Interviewer: The target is ribonuclease III from Massarineae: MENRITKVSDIFGYVFDDKMRCIEALQMDGQPLYLDGSWVNVPKNNRLAVLGDAILDATLCKLWYRASDAYGPRPARDWSSARNEVLGNGALYVRGESLGLGPLILVNLGHGNGPVSPKMMATTFEAMFGAIYMDGGEEAVLKTVKYLGLDNHPSLMVT

The starting minibinder is: MNLGEFFRSSNPAQRENLADAFVSDRRNGLLTEEEAREQLRQLSESDLPEFERLVEEALRRAQ

The predicted pose of the binder on its target:
Amino acid sequence: MENRITKVSDIFGYVFDDKMRCIEALQMDGQPLYLDGSWVNVPKNNRLAVLGDAILDATLCKLWYRASDAYGPRPARDWSSARNEVLGNGALYVRGESLGLGPLILVNLGHGNGPVSPKMMATTFEAMFGAIYMDGGEEAVLKTVKYLGLDNHPSLMVT
Amino acid sequence: MNLGEFFRSSNPAQRENLADAFVSDRRNGLLTEEEAREQLRQLSESDLPEFERLVEEALRRAQ
């Protein structure tokens, strides 16, 4: 488990104060986990994913609100497009796969040995932001957004 | 809790879930083969046969 947590921290550029938040974010199944010689009940990541989706939305929406170009502030349709392009499940899947997150996800017994699905990846990606938010607040989330380059979109910048 | 304590405190459905977790944690690399053997030693003589049966059922479901 320590090696898995370290790899997640490297991927997200965030060191957890409470490592159990990281473990919950990786937990797709809600089964007990063997941790440090003990069996522990760890919830599924689905509630963290709900939180993480909301926090990512708000964090990037704030960047859009402050964004502008030579002609002024960005219109609302630019937010809708940027949101889908950066935070859509397909976009999160591609990013999670490129970061090597897939093998770190704790999948249920029925999933087998295949790669995680796009939905599983997006859920875990969002849950990780929920966990980072609960552990380090809005500042930690923004720092991770920047570390991952999730803000690297013309509609989220002052240009 | 060790495996014996967890199993002893569990109802039948929780015991099935624990057996599934034993198998999945092996697959996810959380539980080594040596650790798995050590955890099985924590089960009482009366509990071990039941847990092993549940693990065998979990392995069949995983195929």
């Amino acid at each position: 488990m320590e090696n898995r947590i370290t790899k997640v921290s490297d991927i997200f550029g965030y060191v957890f104060d409470d490592k159990m938040r990281c473990i919950e974010a990786l937990q797709m199944d809600g089964q007990p986990l063997y941790l440090d010689g003990s069996w522990v009940n760890v919830p599924k990541n689905n509630r963290l994913a709900v939180l993480g989706d909301a926090i990512l939305d708000a964090t990037l929406c704030k960047l859009w609100y402050r964004a502008s170009d030579a002609y002024g502030p960005r219109p609302a349709r630019d937010w809708s497009s940027a949101r889908n392009e950066v935070l859509g499940n397909g976009a999160l899947y591609v990013r999670g796969e490129s970061l090597g997150l897939g093998p770190l996800i704790l999948v249920n017994l029925g999933h087998g040995n295949g790669p995680v699905s796009p939905k599983m990846m997006a859920t875990t990606f969002e849950a990780m932001f929920g966990a980072i938010y609960m552990d380090g607040g809005e500042e930690a989330v923004l720092k991770t957004v920047k570390y991952l380059g999730l803000d690297n979109h013309p509609s989220l910048m002052v240009t | 809790m060790n495996l014996g304590e967890f199993f002893r405190s569990s109802n039948p459905a929780q015991r099935e879930n624990l057996a599934d977790a034993f198998v999945s944690d092996r697959r996810n690399g959380l539980l080594t083969e040596e650790e798995a053997r050590e955890q099985l030693r924590q089960l009482s003589e009366s509990d071990l046969p039941e847990f092993e049966r549940l693990v065998e059922e979990a392995l069949r479901r995983a195929q």

All structures and binding outcomes here are computed predictions, not measurements.

The first candidate changes the binder's leucine 3 to alanine, phenylalanine 6 to tyrosine and alanine 21 to lysine. What do the originals touch?

Designer: On the target, Leu3 meets Trp39, Ala21 meets Pro32, and Phe6 meets both, plus Asn41. The predicted loss is large, with no reliable placement of the binder. A long, charged lysine may fit poorly against the proline.

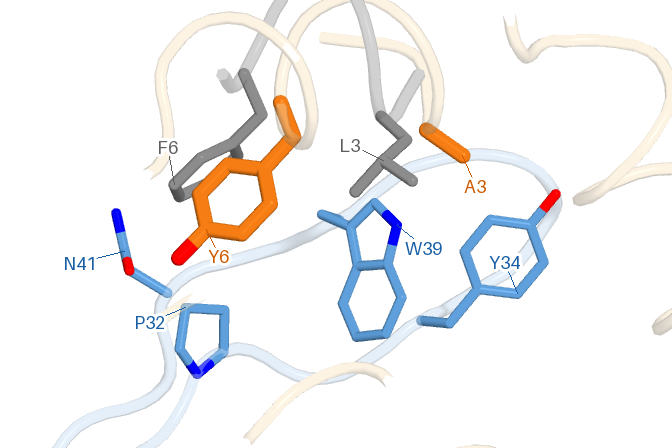
Phenylalanine 6 to tyrosine and leucine 3 to alanine near target Pro32 and Trp39, with old side chains gray, new ones orange and target residues blue. The close-ups each come from a single predicted structure, whose polar contacts are dashed; the text follows the consensus of the predictions, so the two can differ.

Interviewer: What about alanine 21 to valine, phenylalanine 22 to leucine and valine 23 to isoleucine?

Designer: These helix 2 residues rest on target Pro32, Trp39 and Leu109, respectively. The modelled interface deteriorates sharply, leaving the binding position uncertain. All stay hydrophobic, so shape probably matters.

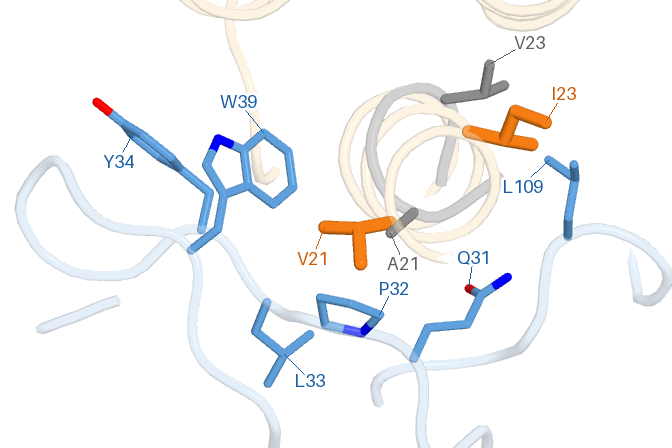
Alanine 21 to valine and valine 23 to isoleucine, overlaid on the earlier pose near target Pro32 and Leu109.

Interviewer: And alanine 21 to valine, with aspartate 25 to alanine and leucine 30 to alanine?

Designer: Beyond Ala21's contact, Asp25 touches target Leu33 and hydrogen-bonds to Tyr34's backbone, while Leu30 meets target Met1 and Leu106. A large predicted loss follows, without a dependable pose. Position 21 may lack room, though trimming the others could also explain it.

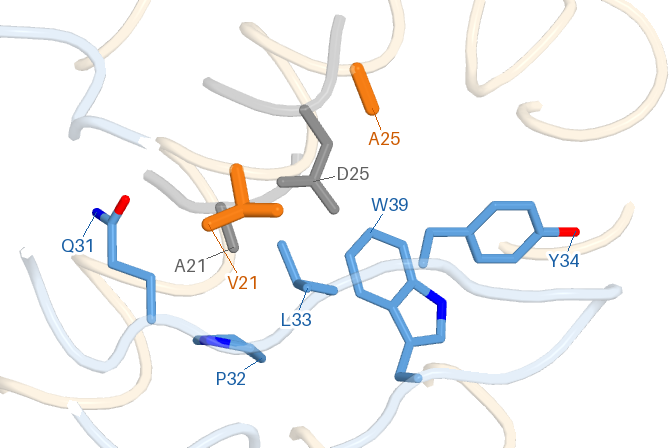
Alanine 21 to valine and aspartate 25 to alanine near target Pro32, Leu33 and Tyr34.

Interviewer: Methionine 1 to tyrosine, phenylalanine 6 to valine and alanine 58 to tryptophan?

Designer: Met1 makes a backbone-to-backbone hydrogen bond with target Trp39, which Phe6 also contacts, and Ala58 grazes target Leu109. The modelled interface deteriorates badly, and no pose is convincing. Valine probably cannot fill the ring's space.

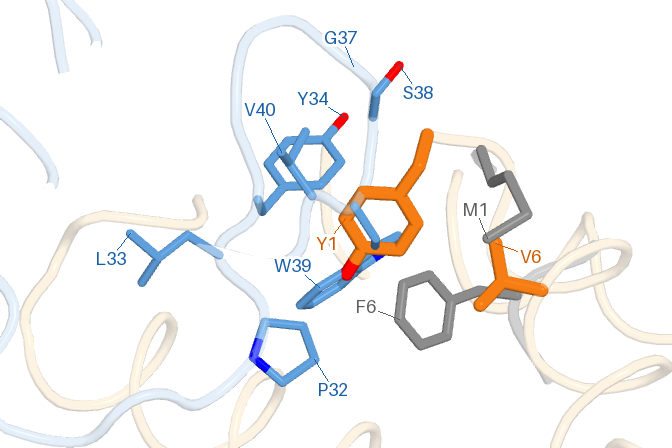
Methionine 1 to tyrosine and phenylalanine 6 to valine, overlaid on the earlier pose near target Pro32 and Trp39.

Interviewer: Phenylalanine 22 to histidine, serine 24 to histidine and glutamine 39 to alanine?

Designer: Phe22 leans on target Trp39, and Ser24 hydrogen-bonds to target Gln31 and touches Leu109. The binder's Gln39, in helix 3, touches target Tyr34 and hydrogen-bonds to Trp39. The predicted loss is large, with placement unresolved. Alanine cannot keep that last bond, which may contribute.

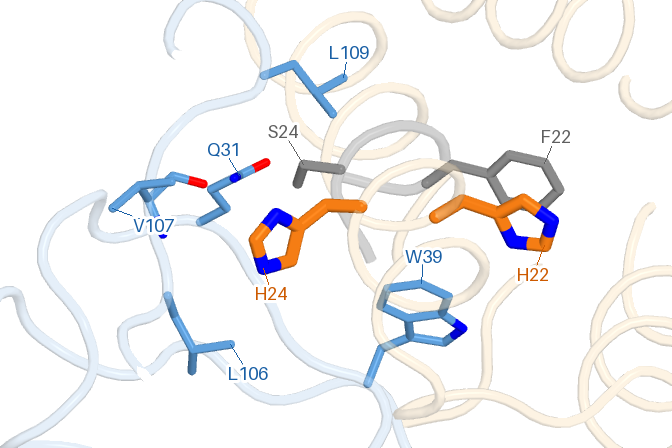
Serine 24 to histidine and phenylalanine 22 to histidine near target Gln31, Trp39 and Leu109.

Interviewer: How about asparagine 2 to aspartate, arginine 27 to lysine and leucine 31 to phenylalanine?

Designer: Asn2 brushes target Trp39, Arg27 lies against target Leu109, and the loop residue Leu31 contacts target Tyr34 and Trp39. The modelled interface holds about level, so the starting design remains the incumbent. Phe31 keeps both aromatic partners, suggesting room for a larger hydrophobe, while Lys27 leaves Leu109.

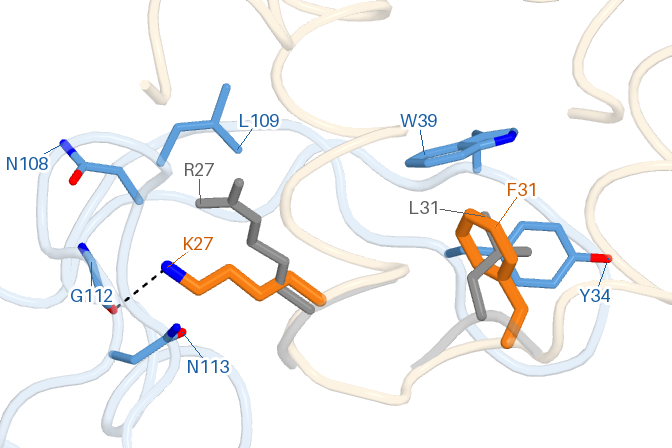
Leucine 31 to phenylalanine and arginine 27 to lysine near target Tyr34, Trp39 and Leu109.

Interviewer: Aspartate 20 to glutamate, phenylalanine 22 to tryptophan and glutamine 39 to arginine?

Designer: Asp20 touches target Leu109, and the other two flank target Trp39. There is a large predicted loss and no trustworthy pose. Two bulkier side chains may crowd that tryptophan.

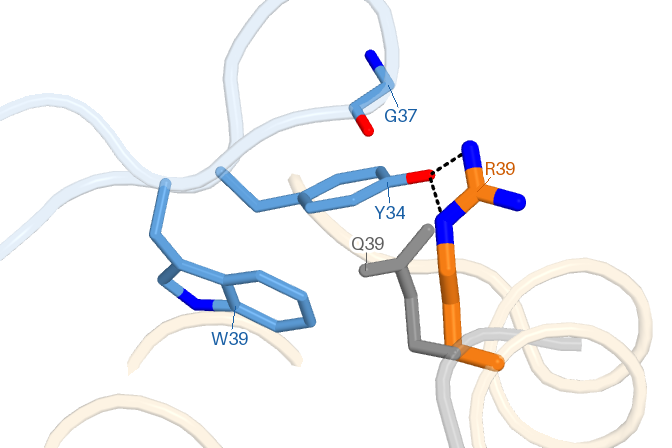
Glutamine 39 to arginine near target Tyr34 and Trp39.

Interviewer: Phenylalanine 6 to valine, leucine 18 to glutamate and alanine 58 to arginine?

Designer: Phe6 and Leu18 both cover target Pro32 and Trp39, while Ala58 is peripheral. The modelled interface deteriorates severely, with no settled placement. Shrinking one hydrophobe and charging another probably spoils this nonpolar patch.

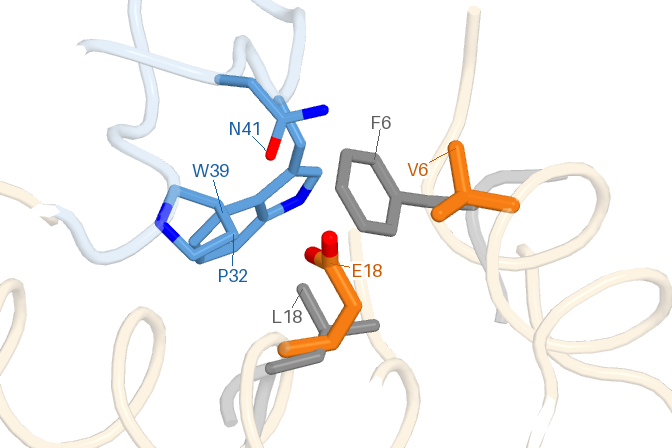
Phenylalanine 6 to valine and leucine 18 to glutamate, overlaid on the earlier pose near target Pro32 and Trp39.

Interviewer: Aspartate 20 to glutamate, phenylalanine 22 to tyrosine and asparagine 28 to glutamine?

Designer: Asp20 and Phe22 touch target Leu109 and Trp39, respectively. Asn28 contacts target Leu106 and hydrogen-bonds to Val107's backbone, while its own backbone bonds to target Arg4. The prediction is essentially unchanged, and the incumbent stays. Tyr22 and Gln28 preserve their contacts, and Glu20 bonds to target Gln31 as Ser24 lets go, perhaps an even trade.

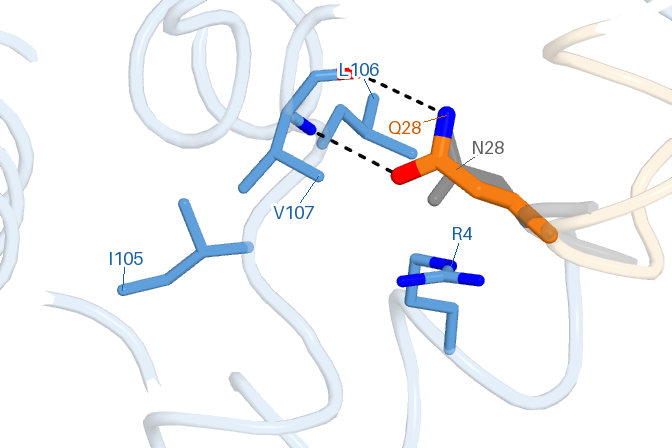
Asparagine 28 to glutamine near target Arg4, Leu106 and Val107.

Interviewer: Methionine 1 to glutamine, serine 24 to glutamine and aspartate 25 to asparagine?

Designer: The originals hydrogen-bond to target Trp39, Gln31 and Tyr34, respectively. The modelled interface improves, making this the incumbent. Gln1 keeps the backbone bond, and Gln24 reaches target Val107's backbone. Asn25 bonds to the backbones of target Pro32 and Tyr34 and touches Leu33 and Trp39. Amides both donate and accept hydrogen bonds, which may suit exposed backbone, though no single replacement can be credited.

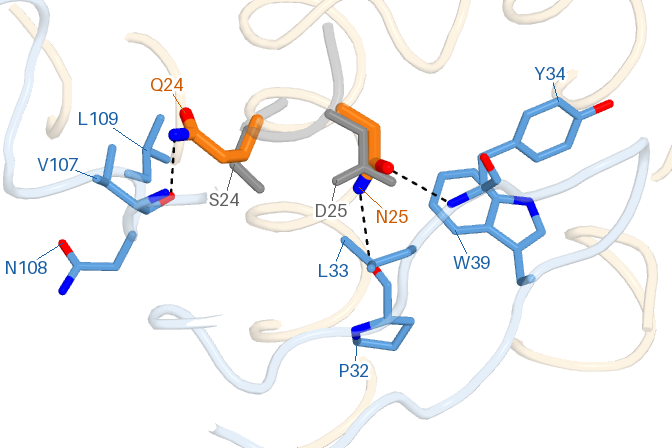
Aspartate 25 to asparagine and serine 24 to glutamine near target Pro32, Tyr34 and Val107.

Interviewer: On that incumbent, leucine 3 to alanine, phenylalanine 6 to tyrosine and glutamine 39 to glutamate?

Designer: All three originals contact target Trp39. There is no real predicted gain or loss, so none is kept. Tyr6 adds a hydrogen bond to target Asn41 and Glu39 adds one to target Tyr34, but Ala3 hardly reaches Trp39, possibly cancelling the benefit. This also casts suspicion on Lys21 in the first candidate, though the backgrounds differ.

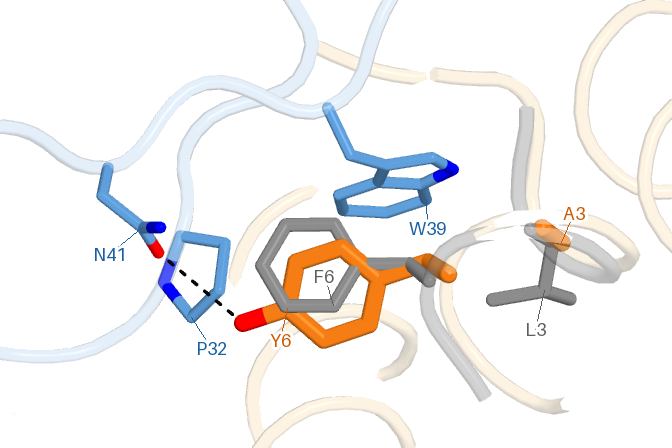
Phenylalanine 6 to tyrosine and leucine 3 to alanine near target Pro32, Trp39 and Asn41.

Interviewer: And phenylalanine 6 to tyrosine, asparagine 28 to leucine and glutamine 39 to glutamate?

Designer: Phe6 and Gln39 border target Trp39, while Asn28 touches target Leu106 and bonds through its backbone to Arg4. This brings a predicted gain, and all three enter the incumbent. Tyr6 and Glu39 make their extra bonds again, and Leu28 keeps both contacts. Retaining Leu3, pairing Leu28 with the nonpolar Leu106, or both could explain the difference from the previous candidate.

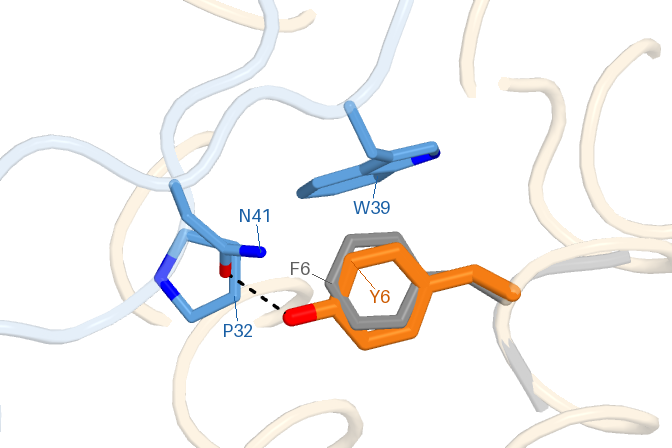
Phenylalanine 6 to tyrosine near target Pro32, Trp39 and Asn41.

Interviewer: Glutamate 16 to arginine, asparagine 17 to serine and leucine 43 to phenylalanine?

Designer: Only Asn17 reaches the target, skimming Gln31 and Pro32. The modelled interface deteriorates. The new side chains make almost no contact, yet Leu18, Ala21 and Glu39 each lose an interaction. The effect seems indirect, and the contacts do not reveal its cause.

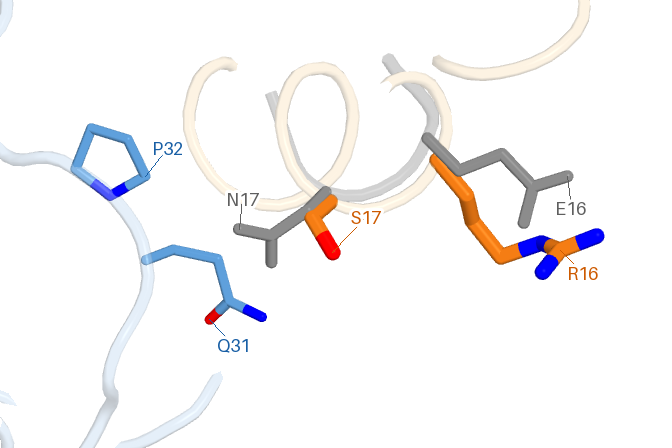
Asparagine 17 to serine and glutamate 16 to arginine, with target Gln31 and Pro32.

Interviewer: Glutamine 1 to asparagine, leucine 3 to methionine and leucine 18 to lysine?

Designer: Gln1's backbone bonds to target Ser38 and Trp39, and both leucines rest on that tryptophan. The predicted loss is large. Met3 holds its contact, but Asn1 loses Ser38, Lys18 leaves Trp39, and Tyr6 parts from target Pro32 and Asn41. As with glutamate, a charge at position 18 probably disrupts the patch.

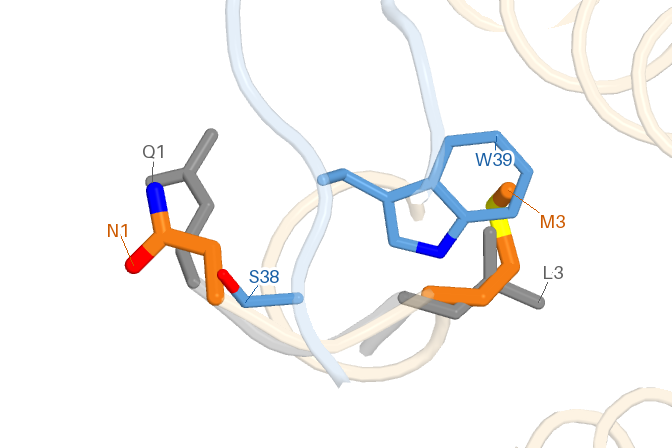
Glutamine 1 to asparagine and leucine 3 to methionine near target Ser38 and Trp39.

Interviewer: Glutamine 1 to asparagine, tyrosine 6 to phenylalanine and asparagine 17 to aspartate?

Designer: Gln1 and Tyr6 hydrogen-bond to target Ser38 and Asn41, respectively, and Asn17 sits at the edge. The result is a predicted loss. Asp17 settles against target Gln31, but both bonds vanish, and Leu18 and Ala21 lose packing. The missing tyrosine hydroxyl is one plausible contributor.

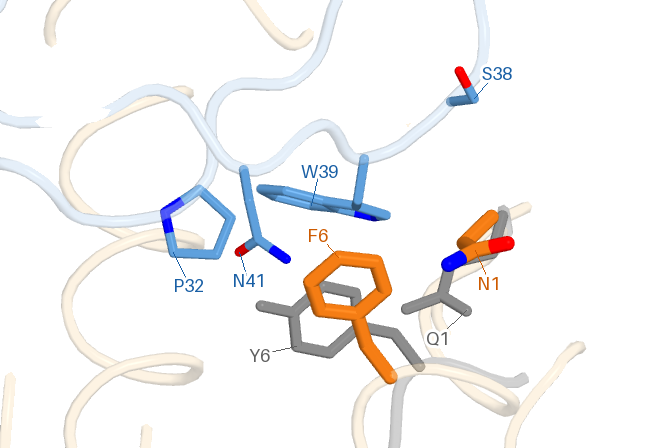
Tyrosine 6 to phenylalanine and glutamine 1 to asparagine near target Ser38, Trp39 and Asn41.

Interviewer: Aspartate 20 to tyrosine, alanine 21 to leucine and leucine 28 to glutamine?

Designer: These touch target Leu109, Pro32 and Leu106, respectively. The modelled interface deteriorates greatly. Tyr20 and Gln28 add bonds to the target's backbone, and Leu21 spreads across target Gln31, Pro32 and Trp39. But Leu3 loses Trp39, and Tyr6 loses Pro32 and its Asn41 bond. Bulk at position 21 may push helix 1 away, consistent with every enlargement there.

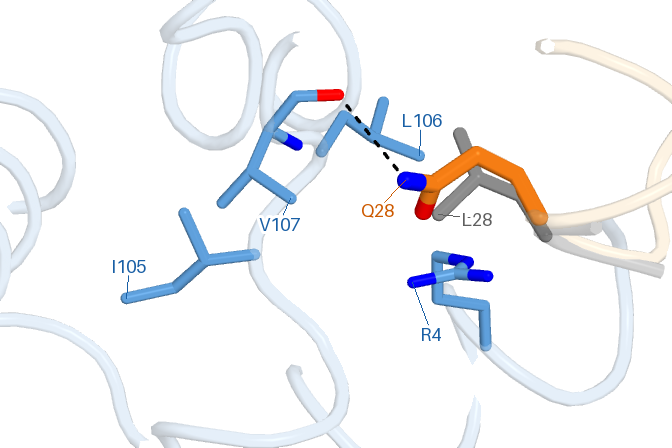
Leucine 28 to glutamine near target Arg4, Leu106 and Val107.

Interviewer: Valine 23 to isoleucine, leucine 31 to valine and glutamate 39 to arginine?

Designer: Val23 touches target Leu109, while Leu31 and Glu39 each engage target Tyr34 and Trp39. A large predicted loss results. Ile23 keeps its contact, but Val31 and Arg39 both lose Trp39. Valine is probably too short, and arginine cannot accept a hydrogen bond from the indole NH as glutamate or glutamine can.

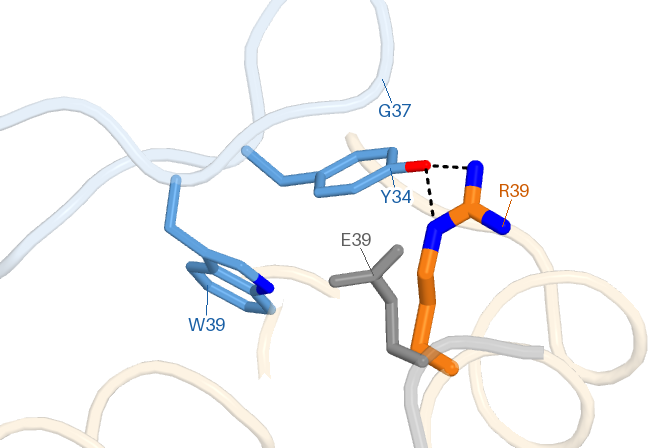
Glutamate 39 to arginine near target Tyr34 and Trp39.

Interviewer: Aspartate 20 to serine, glutamine 24 to serine and asparagine 25 to glutamine?

Designer: Asp20 touches target Leu109, and the two amides bond to the target's backbone. The modelled interface deteriorates. The serines make only glancing contact, and Gln25 keeps just target Leu33, losing its hydrogen bonds. Side-chain length seems to matter alongside chemistry.

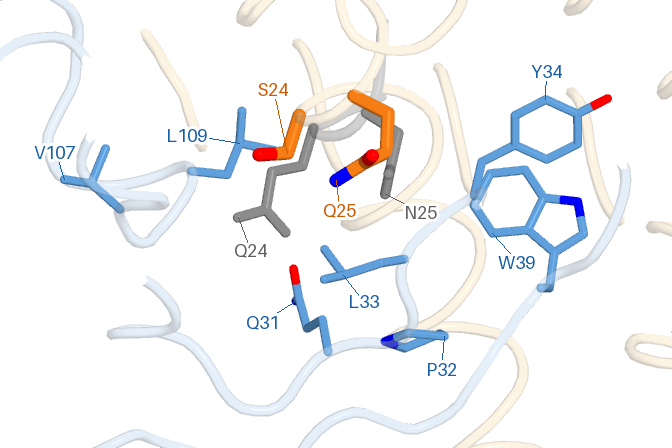
Asparagine 25 to glutamine and glutamine 24 to serine near target Pro32, Tyr34 and Val107.

Interviewer: Leucine 18 to alanine, glutamate 35 to proline and alanine 62 to valine?

Designer: They contact target Trp39, Tyr34 and Leu109, respectively. The predicted loss is large. Pro35 and Val62 keep their partners, but Ala18 makes no lasting contact, and Gln1 and Tyr6 lose Trp39. Removing leucine may hollow out the patch, and proline may strain helix 3.

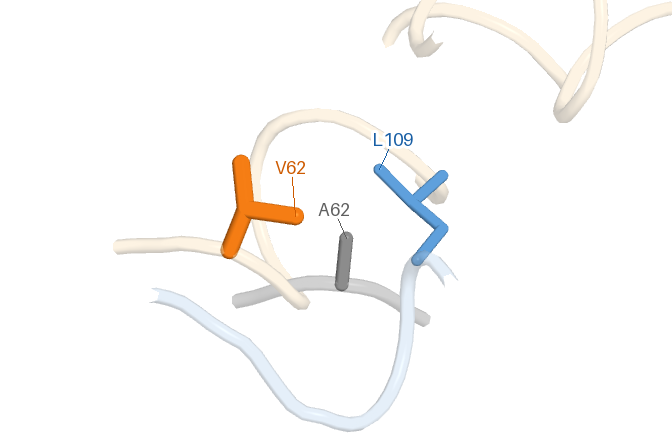
Alanine 62 to valine near target Leu109.

Interviewer: Which design comes out best?

Designer: The twelfth candidate, carrying Gln1, Tyr6, Gln24, Asn25, Leu28 and Glu39. Its modelled interface is confident, with a large predicted gain over the start.

Its sequence is: QNLGEYFRSSNPAQRENLADAFVQNRRLGLLTEEEAREELRQLSESDLPEFERLVEEALRRAQ

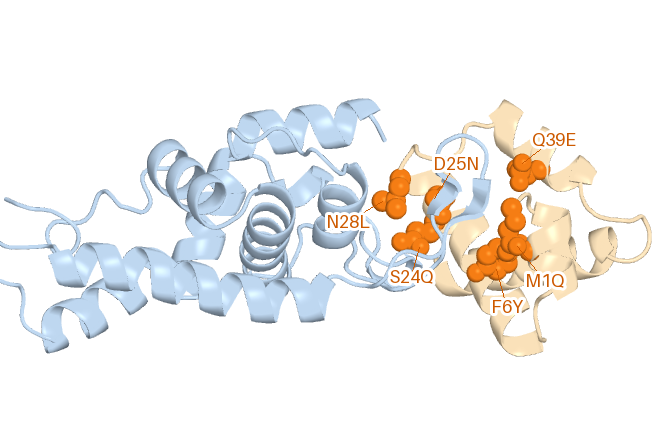
The final complex, with the target pale blue, the binder pale orange and side chains that differ from the start as orange spheres.

Interviewer: What does this target want from a binder?

Designer: The predictions favor enclosing target Trp39 and Pro32, with leucines at binder positions 3 and 18, tyrosine at 6, alanine at 21, phenylalanine or tyrosine at 22, and leucine or phenylalanine at 31. They favor Gln24 and Asn25 for bonding to the target's backbone, Glu39 for target Tyr34 and Trp39, and Leu28 against target Leu106. Since replacements came in groups, individual preferences are inferences. The predictions argue against enlarging position 21, charging or shrinking 18, valine at 6 or 31, arginine at 39, and adding contacts at the expense of those around target Trp39.